The target is a DUF3263 domain-containing protein from Corynebacterium.

Target sequence: MPIHYLDLLAFEEKAPRSLGAKEEAIRELGLTPVRYYQMLNVAIDDPTVIAEYPLLTARLRRRRDTR

Starting nanobody, with both chains numbered sequentially: EVQLVESGGGVVQPGGSLRLSCAASGFRVIYQSMYWYRQAAGIERELIASIHISERTTYVDSVKGRFTISRDNSENTMYLQMNSLRAEDTGLYYCAKVRLGDNPDGFGLTPTVDVWGQGTLVTVSS

Predicted starting complex, target first:
């Protein structure tokens, strides 16, 4: 499992609340917002990431799975 | 504009200590993984310490237990505390901002150095 998945979850946990500020911070990582969320969706199913961020990943999976 | 400026290098005797600073502008250190590298004469730059967005730190074996990477998010500055310095620690020390780029295979992300500082010289000699 690449170490950068843990960095995505760490970022998600501390990111600014407003959408504009968050997208600006995402671009500082070197990602487009679309790519960030694509990778975040992969990361929240990774067993090592779940073990490190059990509450955050569960919350994010609930949001992803709710339509 | 993204810039990194190292400071704190100097001449010190073996067994001494130095603290290097890496002042960042144009981005916020709280949202980044950042690295310290060093380069001795005739050798490639060597990654020696990293601090991740999670605040997790990693070190190469040659500095583990002697060097401590840290950062102060309110000052937007990263530090490297170097204790028990040895002659082989002599070199030019660089800080680096990391970005996440696409893996060439399209499956995942690869961290790469985005911006380098200019370097600060550390000389350990008697």
């Amino acid at each position: 499992m690449p170490i950068h998945y843990l960095d995505l979850l760490a970022f998600e946990e501390k990111a600014p609340r407003s959408l504009g500020a968050k997208e600006e911070a995402i671009r500082e990582l070197g990602l487009t917002p679309v790519r960030y969320y694509q990778m975040l969706n992969v990361a929240i199913d990774d067993p090592t990431v779940i073990a490190e961020y059990p509450l955050l990943t569960a919350r994010l999976r609930r949001r992803r799975d709710t339509r | 504009e993204v810039q990194l400026v190292e400071s704190g290098g100097g001449v010190v005797q073996p067994g001494g200590s130095l603290r290097l600073s890496c002042a960042a502008s144009g981005f916020r250190v709280i949202y980044q993984s950042m690295y310290w590298y060093r380069q001795a004469a005739g050798i490639e730059r060597e990654l020696i310490a990293s601090i991740h967005i999670s605040e997790r730190t990693t070190y190469v074996d040659s500095v583990k237990g002697r060097f401590t990477i840290s950062r102060d998010n309110s000052e937007n500055t990263m530090y490297l505390q170097m204790n028990s310095l040895r002659a082989e620690d002599t070199g030019l020390y660089y800080c680096a901002k990391v970005r996440l780029g696409d893996n060439p295979d399209g499956f995942g992300l690869t961290p790469t150095v985005d911006v380098w500082g200019q370097g600060t010289l550390v000389t350990v000699s008697s």

All structures and binding outcomes here are computed predictions, not measurements.

## Trial 1

The S54I+R99K+L100D+D102Y variant is expected to bind far more weakly than the starting design, which serves as the reference until a variant improves on it. In the reference, binder L100 rests against target H4 and forms a backbone hydrogen bond with L29, while binder D102 pairs with target R35. The variant cannot be placed reliably, but putting a charge at 100 and removing one at 102 are both plausible costs.

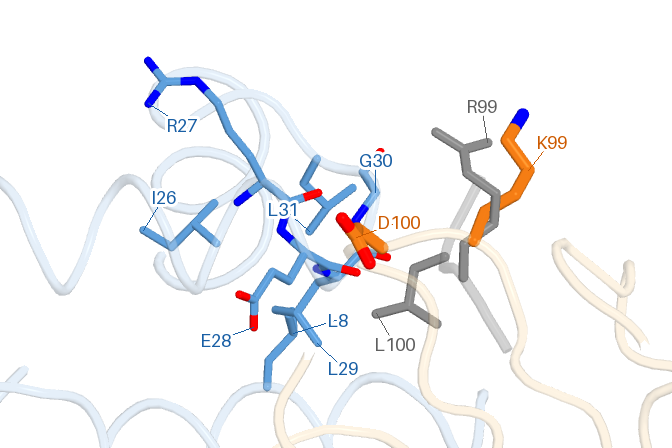
L100D and R99K are overlaid on the reference pose near target L8, L29 and G30, with old side chains gray, new ones orange and target residues blue. Throughout, dashed lines are the polar contacts of just the one model drawn; some don't hold up in repeat predictions, and the text doesn't count them.

## Trial 2

In the S33I+I53L+S54R+R99N variant, predicted recognition of the target is much poorer than in the reference. Binder R54 gains salt bridges to target E13 and E52, but position 33 loses its hydrogen bond to target D7. Target K14 also loses its contacts with binder positions 30, 31, 53 and 55, and these losses probably outweigh the new charge pairs.

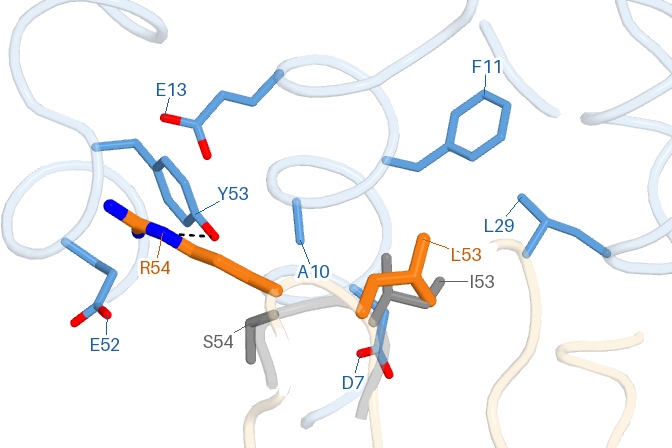
I53L and S54R are shown with target D7, F11, E13 and E52.

## Trial 3

Once Q32N+S33R+L100F is in the sequence, affinity is expected to be lower. Binder R33 forms a salt bridge with target D7, and F100 spreads across target H4, L8, L29, L31 and M39. Binder L109, however, gives up L31 and M39, so the ring may be displacing existing packing. The hydrogen bond from binder R99 to target G30 also disappears.

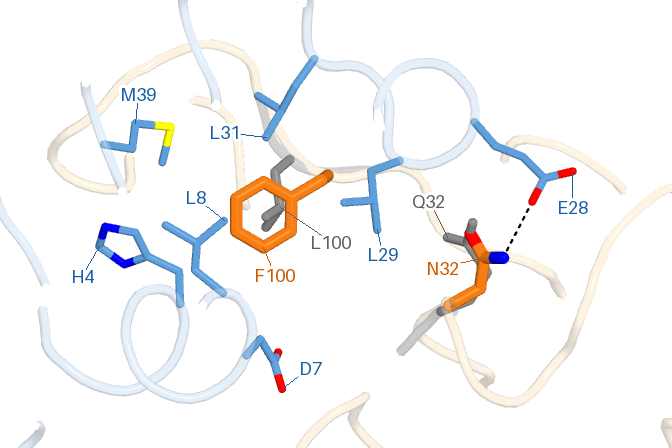
L100F and Q32N appear beside target H4, E28, L31 and M39.

## Trial 4

Set against the reference, R28S+Y31G+R99M+L109Y is far inferior in modelled binding. No dependable complex emerges, so the explanation rests on the old contacts. Binder Y31 covers target F11, K14, P16 and A25, which glycine cannot do. Binder L109 fits against target H4, L8, L31 and M39, where tyrosine may be too bulky.

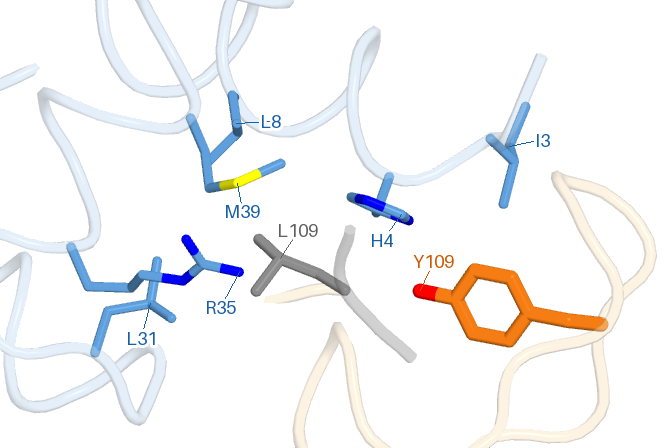
L109Y is overlaid on the reference pose among target H4, L8, L31 and M39.

## Trial 5

S33R+I53Y+E55D+L109N is predicted to weaken binding greatly, and the variant's position on the target is uncertain. Asparagine at 109 offers a polar amide to a largely hydrophobic patch. Tyrosine may also crowd the site where binder I53 meets target D7, A10, F11 and K14.

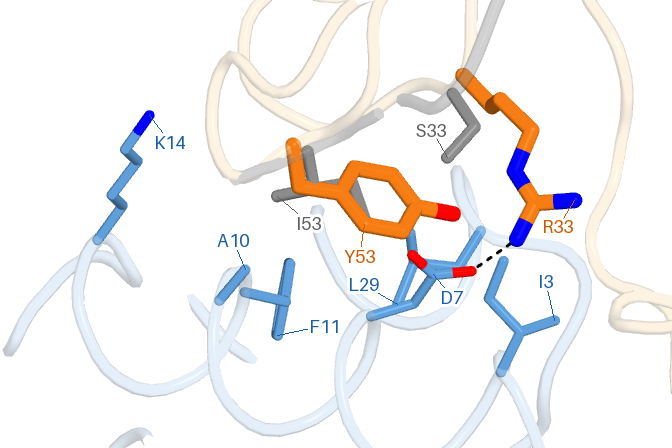
I53Y and S33R are drawn with target D7, A10, F11 and K14.

## Trial 6

The Q32I+R99S variant is expected to bind about as well as the reference, and is not carried forward. Hydrogen bonds to the backbone of target E28 and G30 go, as does the bond from binder S33 to target D7. In exchange, binder I32 leans on target L29, and binder H52 and L100 settle against D7. The original side chains at 32 and 99 therefore look replaceable.

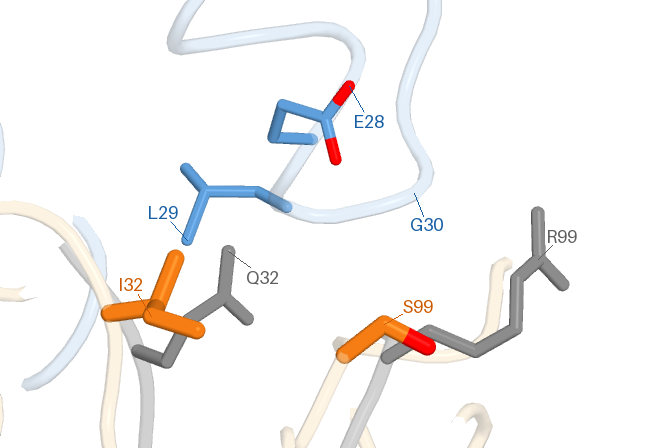
R99S and Q32I are shown near target E28, L29 and G30.

## Trial 7

In the Q32A+I53K+D102W+L109Q variant, computed recognition is far poorer than in the reference, with no trustworthy binding geometry. Lysine at 53 would bring a positive charge close to target K14, and glutamine would make the hydrophobic contact at 109 polar. Either could contribute, as could removing the binder's acidic partner for target R35.

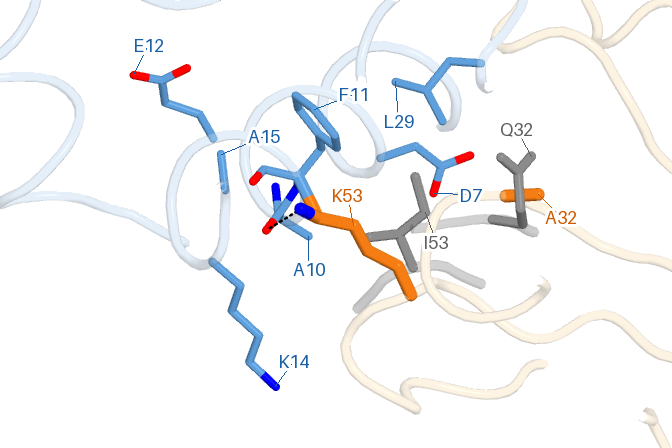
I53K and Q32A appear with target D7, F11, K14 and L29.

## Trial 8

With F27I+I30L+I53N+G106E in the sequence, predicted affinity is lower. Binder N53 hydrogen bonds to the backbone of target D7 but abandons the isoleucine's packing against A10 and F11, suggesting that this site prefers a nonpolar side chain. The salt bridge from binder E55 to target K14 and the contact of binder L109 with target L31 are also lost.

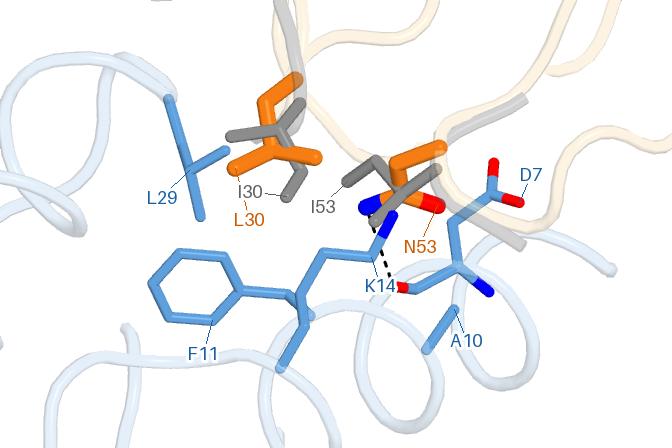
I53N and I30L are shown beside target D7, A10, F11 and K14.

## Trial 9

Compared with the reference, Y31D+L100I is far inferior in predicted binding. The variant finds no well-defined place on the target. Aspartate likely cannot replace the broad aromatic contact of binder Y31 around target F11 and P16, although the beta-branched isoleucine at 100 might also disturb the backbone bond to target L29.

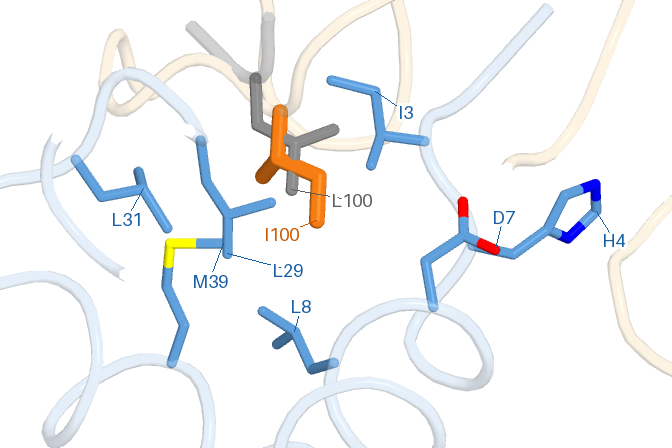
L100I is drawn with target H4, L8, L29 and L31.

## Trial 10

I30E+S33R+H52Y strengthens modelled binding, and the variant becomes the reference. Binder R33 turns the serine's hydrogen bond with target D7 into a salt bridge, and Y52 reaches target I3, where histidine only grazed D7. Binder E30 retains little contact with target K14. The added charge pair and aromatic packing plausibly explain the gain, but S33R was also in the losing trials 3 and 5 and cannot take the credit alone.

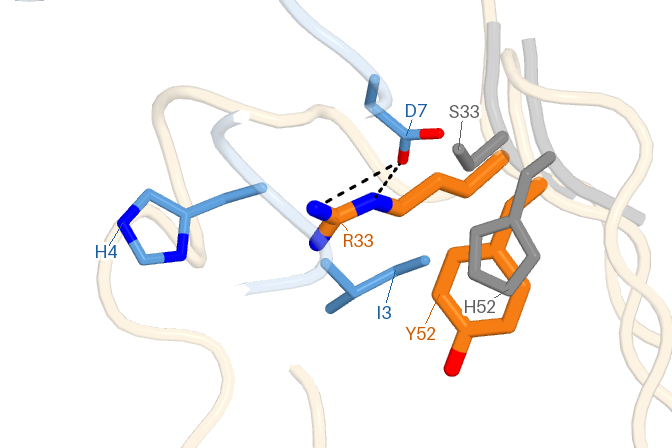
S33R and H52Y appear beside target I3, H4 and D7.

## Trial 11

The R33K+R99G variant is predicted to show weaker binding than the new reference. Binder K33 still forms a salt bridge with target D7, while G99 gives up the packing against target G30. Lysine may be a poorer partner than arginine, whose flat guanidinium group offers more hydrogen bond donors, but these contacts alone do not separate the edits.

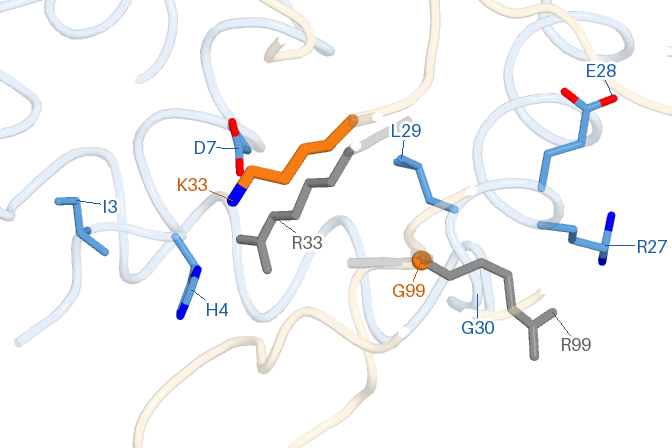
R33K and R99G are shown with target H4, D7, L29 and G30.

## Trial 12

In the Q32N+R99G variant, predicted recognition is about equal to that of the reference, which stays in place. The shorter residues withdraw from target E28 and G30, while the backbone of binder R28 gains a hydrogen bond to target E28. Since R99G is tolerated here, R33K is the likelier cause of the decline in trial 11.

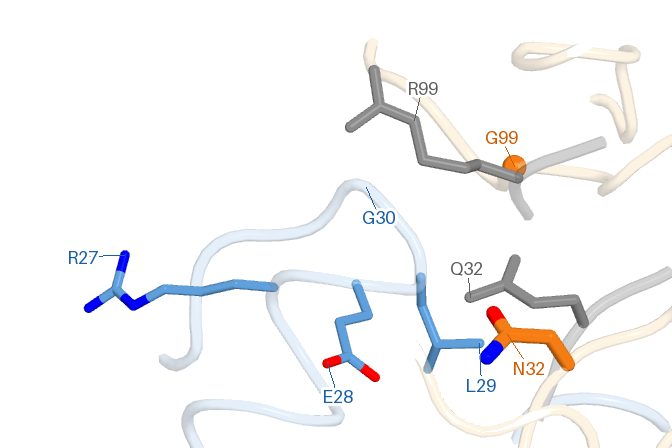
Q32N and R99G are drawn near target E28, L29 and G30.

## Trial 13

Once L100F+F107K is in the sequence, affinity is expected to be higher, and both edits join the reference. Binder L100 lay against target D7 and L8, whereas F100 meets H4, D7 and L31 and keeps the backbone bond to L29. Binder K107 only brushes target R35, and binder K97 gains a salt bridge to target E28. Unlike in trial 3, the ring arrives without costing binder L109 any contacts, which may explain the different result.

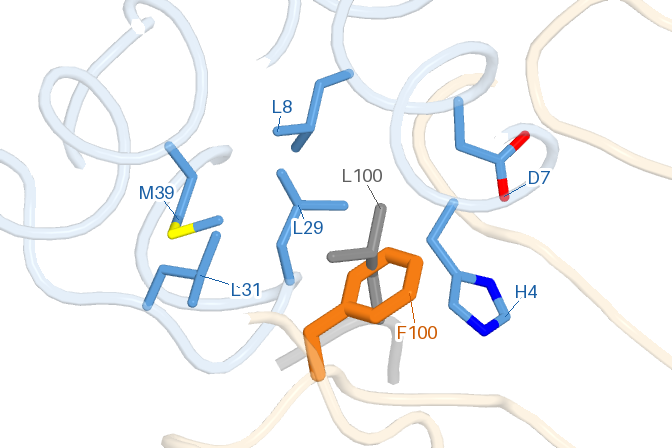
L100F appears among target H4, D7, L8, L29 and L31.

## Trial 14

Set against the reference, F27R+R33K is far inferior in computed binding. Binder R33 held target D7 by a salt bridge and H4 by a hydrogen bond, but K33 scarcely reaches D7. Binder R27 stays against target E28, while binder K97 loses both its bonds to that residue. This again suggests a preference for arginine at 33, though F27R may share the blame.

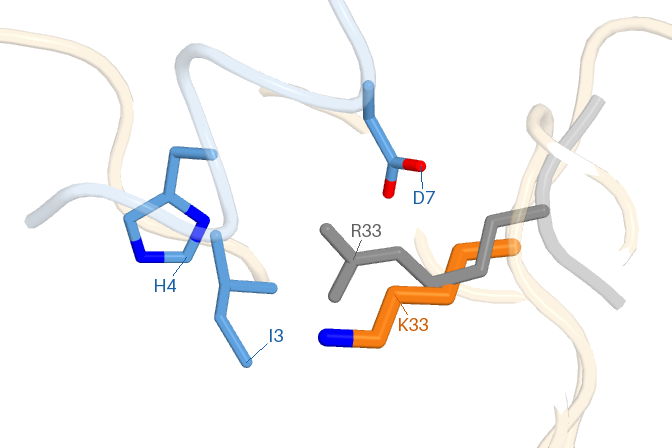
R33K is shown beside target I3, H4 and D7.

## Trial 15

Q32N+E55G+R99G+D102P strengthens predicted binding, and all the edits are carried forward. The contacts do not explain the gain: binder positions 55 and 102 lose their salt bridges to target K14 and R35, and position 32 loses its bond to target E28. Q32N+R99G was neutral on an earlier reference, so E55G or D102P may be responsible, perhaps through loop shape.

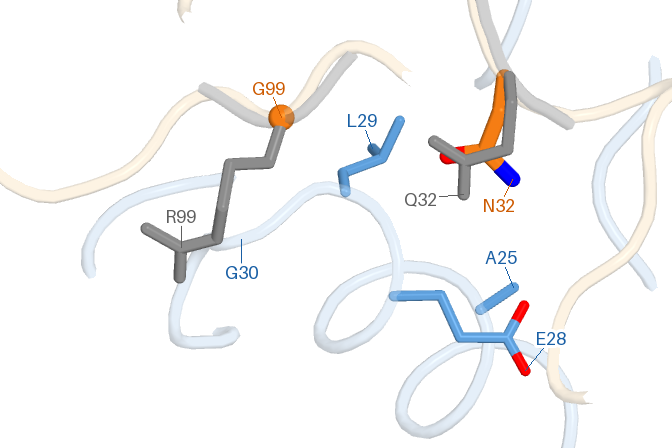
Q32N and R99G appear with target A25, E28, L29 and G30.

## Trial 16

The Y31M+K97H+G101L+G108L variant is expected to bind far more weakly than the reference. Binder M31 keeps target F11 and K14 and adds A15, but loses P16 and A25. Binder H97 drops the hydrogen bond to target E28, and L108 trades a backbone bond with target R35 for contact with M1. The neighbouring binder L109 comes away from target H4 and L8, so the damage is probably spread over several sites.

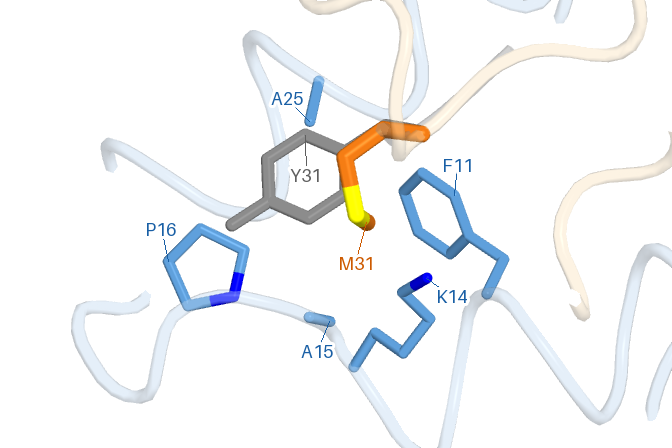
Y31M is drawn with target F11, K14, A15, P16 and A25.

## What the target wants

The best design comes from trial 15 and carries I30E+Q32N+S33R+H52Y+E55G+R99G+L100F+D102P+F107K. It is predicted to bind far better than the start, with an interface modelled with confidence.

Final sequence: EVQLVESGGGVVQPGGSLRLSCAASGFRVEYNRMYWYRQAAGIERELIASIYISGRTTYVDSVKGRFTISRDNSENTMYLQMNSLRAEDTGLYYCAKVGFGPNPDGKGLTPTVDVWGQGTLVTVSS

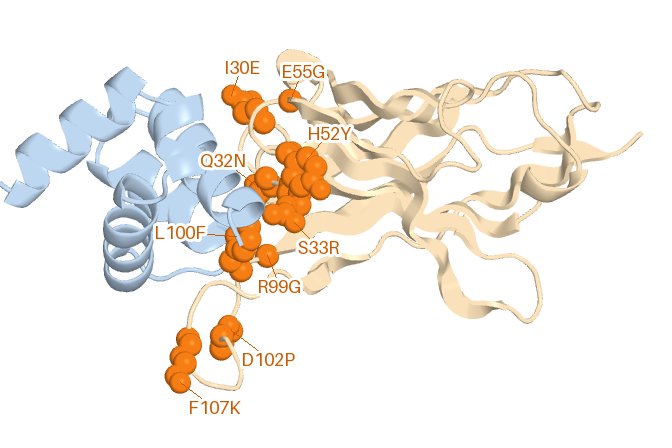
The whole final complex shows the target in pale blue and the binder in pale orange, with side chains that differ from the start as orange spheres.

The predictions favor aromatic and aliphatic side chains over the target's nonpolar surfaces. Binder Y31 covers target F11, K14, P16 and A25, binder I53 meets target D7, A10 and F11, and binder Y52 reaches target I3. In CDR3, F100 and L109 share the surface around target H4 and L31, with the leucine extending to L8 and M39. Among polar contacts, the predictions favor arginine at binder 33, facing target D7 and H4. The best design also keeps hydrogen bonds from binder K97 to target E28, and from the backbone at binder 100 and 108 to target L29 and R35.

The predictions argue against lysine at 33 and against replacing binder Y31, I53 or L109, particularly with polar residues. Every variant that did so fared worse, though always with other edits present. Binder positions 32 and 99 tolerate smaller residues, and the salt bridges from 55 and 102 appear dispensable. Charge pairs at the edge of the site seem a poor trade for packing at its centre.